Designing a minibinder against starvation-inducible DNA-binding protein

A tryptophan, flanked by a lysine and a methionine on the same helix, marks this site on the starvation-inducible DNA-binding protein of the Bacteroidota/Chlorobiota group.

Target sequence: MDIETLNGVSTMEVNIGITEENREKIAEGLSKVLADSYLLYLKTHNYHWNVTGELFHQLHEQFEEQYTELAEAIDEIAERIRAIGFRAPGSFKEFNELTSIEEDVDQPKAKEMVKRLAKANEQVIRTAREALKPANEAEDEATIDLLTERLTVHSKTAWMLRSHLED

Starting minibinder, 71 residues: VEELRFDLRILRAILRRAEREARREERRLANSGSGSERSWRERRELDELREFIPWLRAAIRRLERAIEEAQ

All structures and outcomes here are computed predictions, untested by experiment.

The binder's first helix lies across target residues from Arg129 to Thr152. Its second meets the target's Lys156, Trp159 and Met160 and reaches an acidic pair, Glu61 and Glu65. Substitutions are always in the binder, and the contact partners named are always the target's. Each variant is built on and compared with the current lead, initially the starting design.

Q: On the second helix, Glu51 rests against target Trp159, while Leu56 has no lasting contact. What do glycine in place of Glu51 and valine in place of Leu56 do to the interaction?

A: They are predicted to tighten it, and this variant becomes the current lead. Gly51 only grazes Trp159, Val56 stays out of contact, and binder Glu45 gains a salt bridge to Lys156. Glycine may leave Trp159 more room, but neither substitution is tested alone.

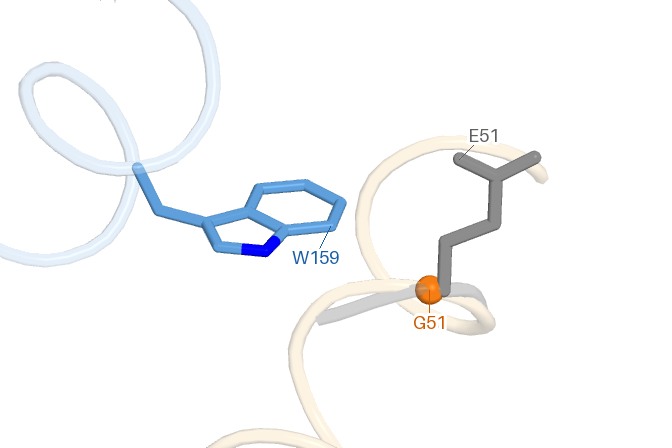
Glycine in place of Glu51 near target Trp159, with the old residue gray, the new orange and the target blue. Only one of the repeated predictions is pictured each time, with dashes for its possible hydrogen bonds; the text follows the consensus of the predictions, so the two can differ.

Q: Arg44 forms salt bridges with target Glu61 and Glu65; Glu48 pairs with Lys156 and touches Met160. Do lysine in place of Arg44 and isoleucine in place of Glu48 compromise binding?

A: No, predicted binding is intact, and the lead stays. Lys44 just brushes Glu61, while Ile48 lies against Lys156 and Met160. The lost salt bridges seem dispensable, unless nonpolar contact compensates.

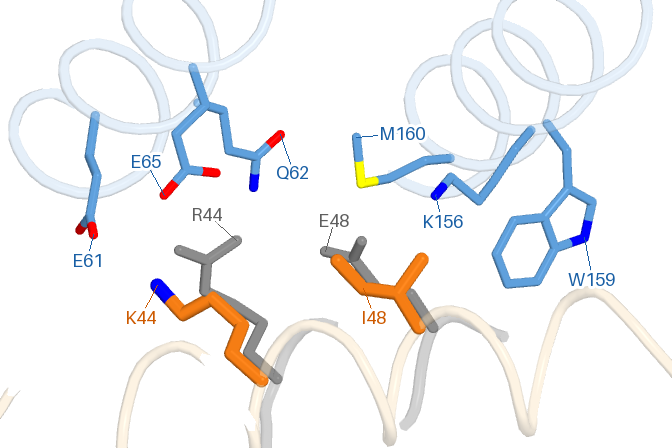
Binder Lys44 and Ile48 with target Glu61, Glu65, Lys156 and Met160.

Q: Glu45 pairs with target Lys156, and Gly51 grazes Trp159. Do tryptophan in place of Glu45 and leucine in place of Gly51 strengthen or weaken the complex?

A: They greatly weaken the modelled complex. Trp45 leans on Lys156 without a charge pair, Leu51 meets Trp159, and distant binder Phe6 loses Leu132. The added bulk may shift the whole binder.

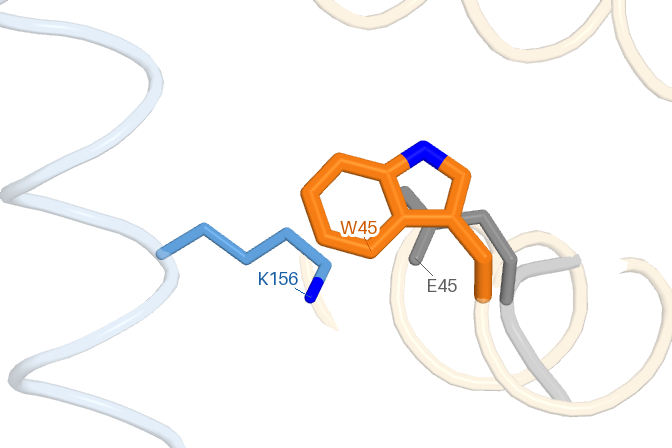
Tryptophan in place of Glu45, beside target Lys156.

Q: Glu48 contacts target Lys156 and Met160. If I introduce tryptophan in its place, does binding go down?

A: Yes, predicted binding drops. Trp48 touches Trp159, Met160 and Ser163 but gives up the Lys156 salt bridge. The isoleucine variant loses that bridge harmlessly, so the large ring may fit poorly in these surroundings.

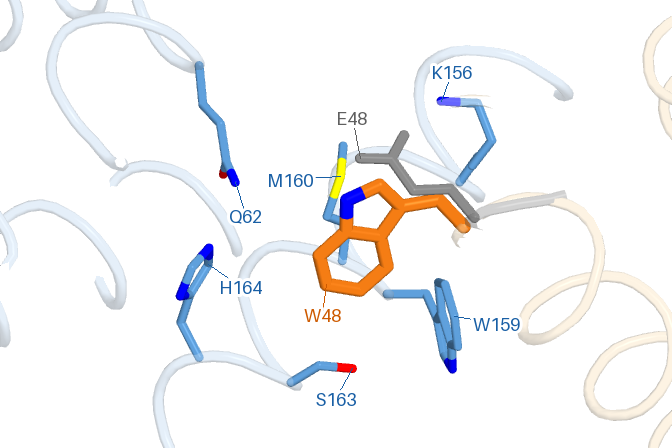
Tryptophan in place of Glu48, with target Lys156, Trp159, Met160 and Ser163.

Q: Glu37 sits near the like-charged target Glu61, Arg44 bridges the acidic pair, Phe52 rests on Ser155, Lys156 and Trp159, and Trp55 meets Trp159. Is it deleterious to put asparagine in place of Glu37, lysine in place of Arg44, tyrosine in place of Phe52 and leucine in place of Trp55?

A: Yes, severely so in the prediction, which cannot place the binder reliably. Since Lys44 is tolerated earlier, suspicion falls on the altered aromatics around Trp159, though no single cause is isolated.

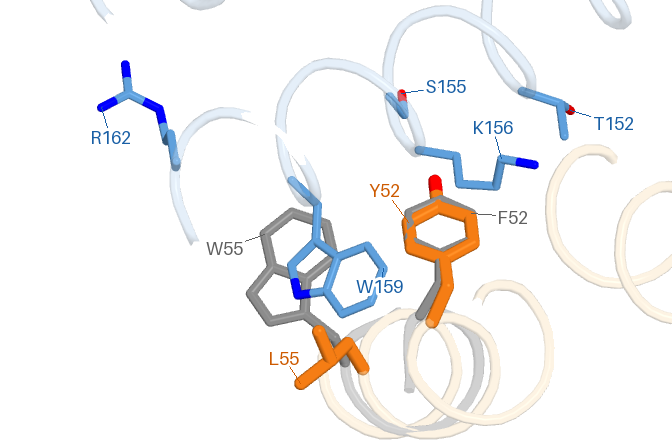
Binder Tyr52 and Leu55 with target Ser155, Lys156, Trp159 and Arg162.

Q: On the first helix, Asp7 pairs with target Arg129, while Arg17 holds Asp145 by side chain and backbone and touches Glu149 and Thr152. Phe52 and Trp55 meet Trp159. Is binding lower or higher with glutamine in place of Asp7, asparagine in place of Arg17, arginine in place of Phe52 and valine in place of Trp55?

A: Far lower, as computed, with no dependable bound arrangement. Removing charge pairs from one helix and aromatic rings from the other probably undermines both.

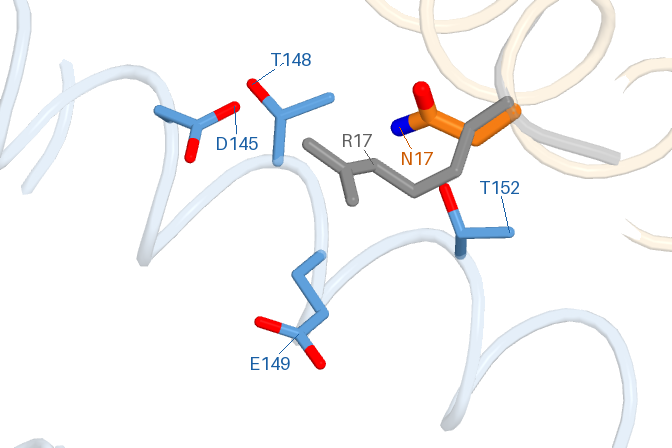
Asparagine in place of Arg17, overlaid on the lead's pose, with target Asp145, Glu149 and Thr152.

Q: Phe6 touches target Arg129, Leu132 and Lys133; Ala13 grazes Thr148; Ile14 meets Leu151 and Thr152; Arg41 bridges the acidic pair. What happens to the interaction with threonine in place of Phe6, tyrosine in place of Ala13, leucine in place of Ile14 and lysine in place of Arg41?

A: It is predicted to loosen sharply, and the new contacts are uncertain. Shrinking one nonpolar side chain while enlarging or reshaping others may spoil the first helix's fit.

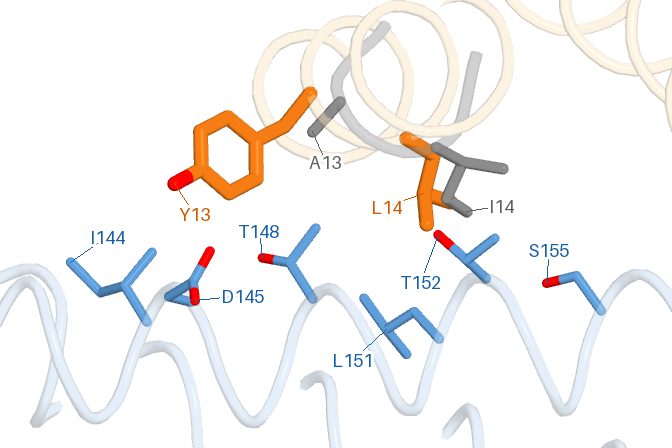
Binder Tyr13 and Leu14 with target Thr148, Leu151 and Thr152.

Q: Arg17 holds target Asp145, and Phe52 lies against Ser155, Lys156 and Trp159. Do proline in place of Arg17 and glutamine in place of Phe52 compromise binding?

A: Yes, predicted binding is badly compromised, and no trustworthy placement emerges. Proline lacks the backbone hydrogen a helix needs, and glutamine is a polar replacement for a nonpolar ring; either could be responsible.

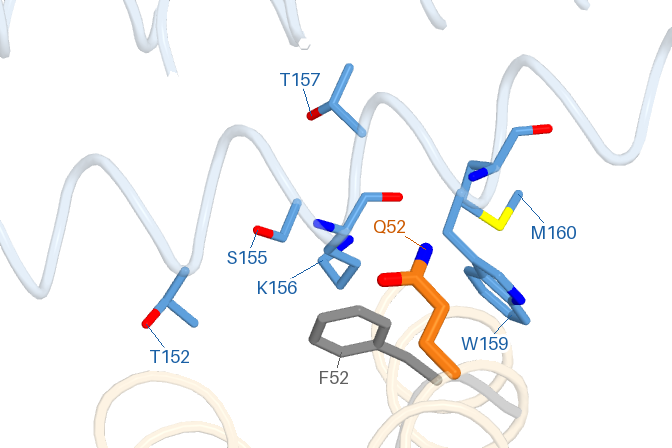
Glutamine in place of Phe52, overlaid on the lead's pose, with target Ser155, Lys156 and Trp159.

Q: Leu49 leans on target Lys156. Does threonine in place of Leu49 strengthen or weaken the complex?

A: Neither, by prediction, so the lead stays. Thr49 hydrogen-bonds to Lys156, while binder Glu45 and Glu48 lose their salt bridges to it, perhaps an even trade.

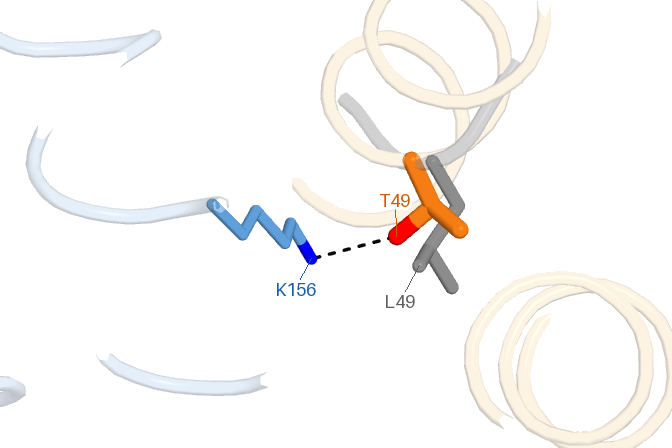
Threonine in place of Leu49, beside target Lys156.

Q: Ala59, on the second helix, has no lasting target contact. If I introduce arginine in its place, does binding go down?

A: No, predicted binding goes up, and Arg59 joins the current lead. It makes no lasting contact either, so the interface does not explain the gain.

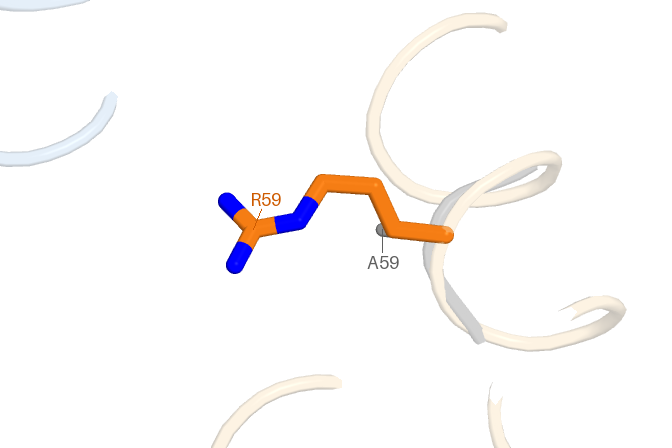
Arginine in place of Ala59, with no target residue near enough to draw.

Q: Arg41 pairs with target Glu61 and Glu65, and Glu45 with Lys156. Are lysine in place of Arg41 and aspartate in place of Glu45 deleterious?

A: No, they are computed to be neutral, and the lead stays. The shorter side chains keep their charges but lose the bridges: Lys41 skims Glu65, and Asp45 has no stable partner. These bridges probably contribute little.

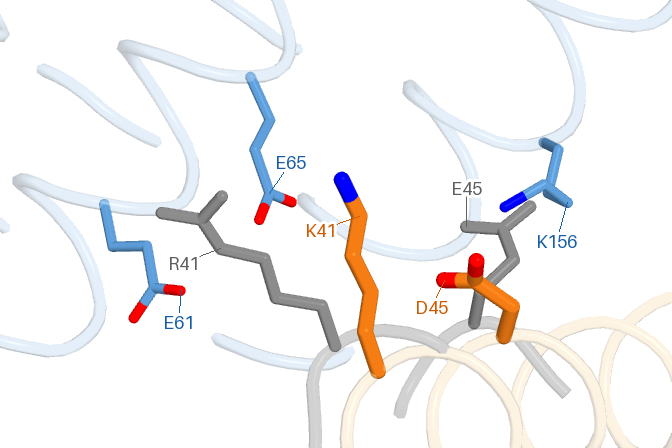
Binder Lys41 and Asp45 with target Glu61, Glu65 and Lys156.

Q: Glu48 still contacts target Lys156 and Met160. With Arg59 now present, is binding lower or higher with tryptophan in place of Glu48?

A: Lower again in the prediction. Trp48 once more trades the salt bridge for contact with Trp159, Met160 and Ser163, so touching more residues need not mean a better fit.

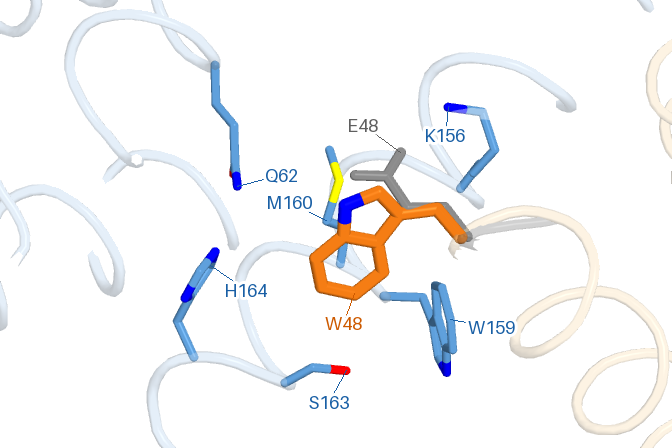
Tryptophan in place of Glu48, with target Lys156, Trp159, Met160 and Ser163.

Q: Trp55 rests on target Trp159. What does tyrosine in place of Trp55 do to the interaction?

A: Nothing notable; the modelled interaction holds, and the lead stays. Tyr55 keeps the Trp159 contact, though binder Arg17 loses touch with Thr148. A smaller aromatic ring appears sufficient.

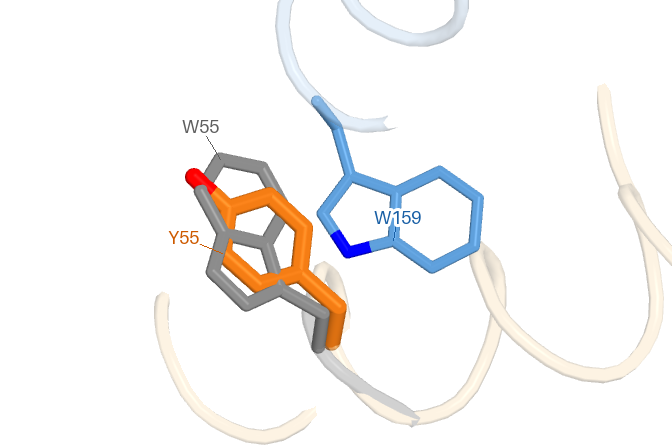
Tyrosine in place of Trp55, beside target Trp159.

Q: Glu48 meets target Lys156 and Met160, and Gly51 skims Trp159. Do tyrosine in place of Glu48 and isoleucine in place of Gly51 compromise binding?

A: Yes, predicted binding suffers heavily, leaving the binder's position unresolved. Crowding near Trp159 is plausible, as with Leu51, although both variants carry a second substitution.

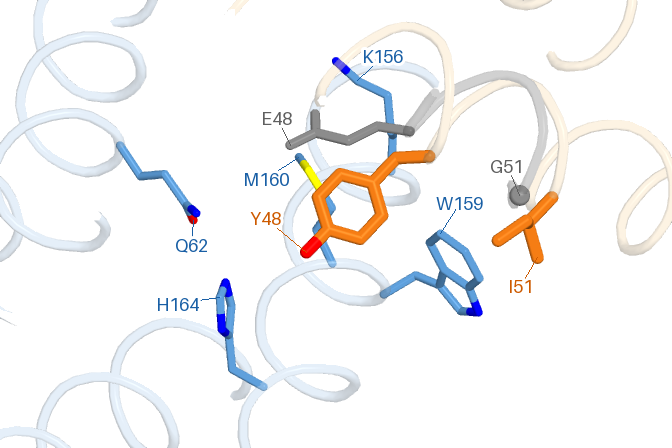
Binder Tyr48 and Ile51 with target Lys156, Trp159 and Met160.

Q: Ala18 grazes target Thr152, Glu48 contacts Lys156 and Met160, Leu49 touches Lys156, and Trp55 meets Trp159. Do threonine in place of Ala18, tryptophan in place of Glu48, threonine in place of Leu49 and tyrosine in place of Trp55 strengthen or weaken the complex?

A: They strengthen the predicted complex, and all four enter the current lead. Thr18 still only grazes Thr152, while Trp48 covers Trp159, Met160 and Ser163. Thr49 hydrogen-bonds to Lys156, and Tyr55 keeps Trp159 while hydrogen-bonding to Arg162. Elsewhere, binder Ile10 reaches Leu151, Arg17 gains a salt bridge to Glu149, and Glu45 loses its bridge to Lys156.

Alone, Trp48 is unfavorable and Thr49 and Tyr55 are neutral; Thr18 is untested. Perhaps Thr49 supplies the polar partner Lys156 loses while freeing room for the ring, but the credit belongs to the combination.

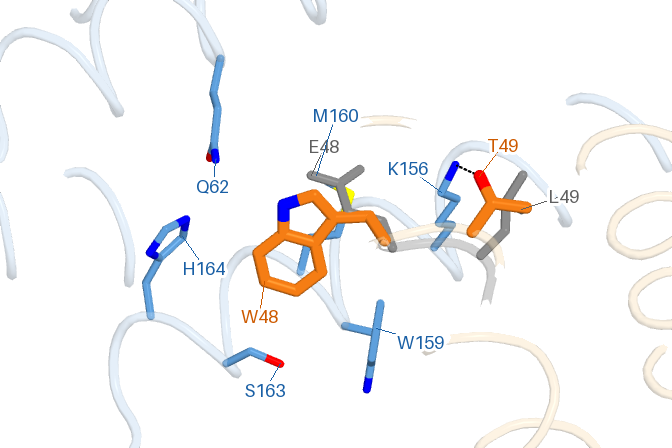
Binder Trp48 and Thr49 with target Lys156, Trp159, Met160 and Ser163.

Q: Asp47, on the second helix, has no stable target partner. If I introduce asparagine in its place, does binding go down?

A: No, predicted binding holds steady, and the lead stays. Asn47 also lacks a partner, suggesting that this charge matters little.

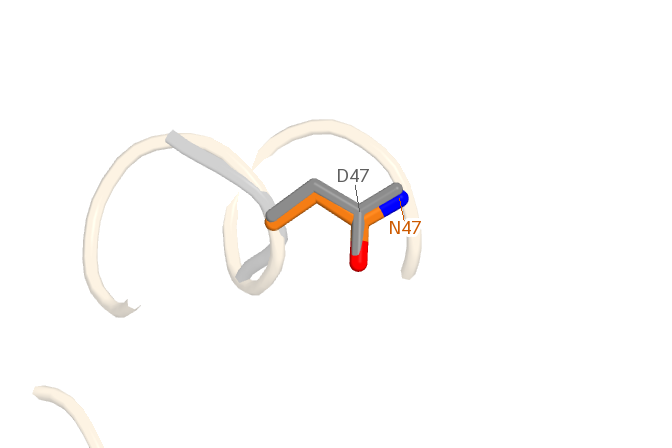
Asparagine in place of Asp47, with no target residue near enough to draw.

Q: Ile14 touches target Leu151 and Thr152, Glu21 pairs with Lys156, Glu25 brushes that lysine, and Phe52 meets Ser155, Lys156 and Trp159. Is it deleterious to put proline in place of Ile14, glutamine in place of Glu21, lysine in place of Glu25 and isoleucine in place of Phe52?

A: Yes, strongly so as modelled, with no reliable contacts to read. A disrupted first helix, less favorable charge near Lys156 and the missing ring could all contribute.

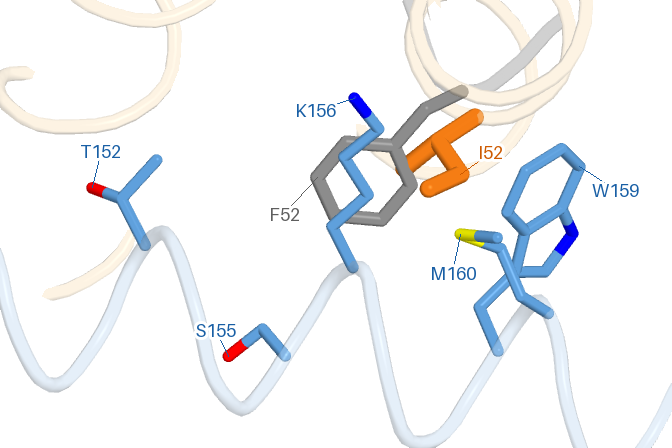
Isoleucine in place of Phe52, overlaid on the lead's pose, with target Ser155, Lys156 and Trp159.

The best design overall carries Thr18, Trp48, Thr49, Gly51, Tyr55, Val56 and Arg59. It is predicted to be far better than the start, with a confidently modelled interface.

Final sequence: VEELRFDLRILRAILRRTEREARREERRLANSGSGSERSWRERRELDWTRGFIPYVRARIRRLERAIEEAQ

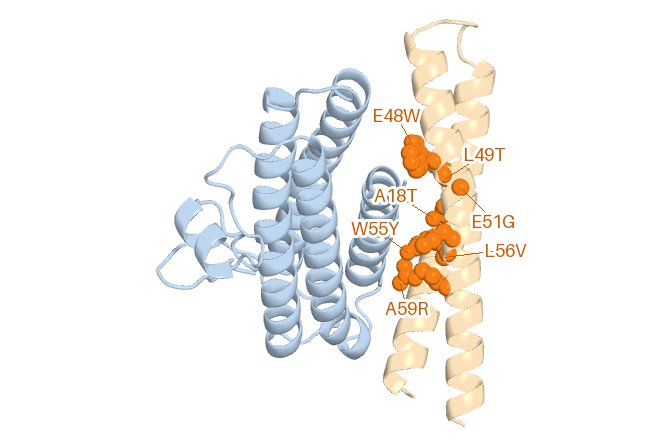
The final complex, with the target pale blue, the binder pale orange and the substituted side chains as orange spheres.

The predictions favor aromatic side chains around target Trp159: binder Phe52, tyrosine or tryptophan at 55, and a tiny neighbor at 51. Trp48 is favored only alongside Thr18, Thr49 and Tyr55, with binder Thr49 and Glu21 giving target Lys156 polar partners. On the first helix, the favored designs keep nonpolar Phe6, Ile10 and Ile14 over target Leu132 and Leu151, bracketed by acidic Asp7 at target Arg129 and basic Arg17 at target Asp145 and Glu149. Salt bridges from binder position 41 or 44 seem more negotiable.

The predictions argue against first-helix prolines, bulk at 45 or 51, and replacing Phe52, although each of these warnings comes from variants with several substitutions.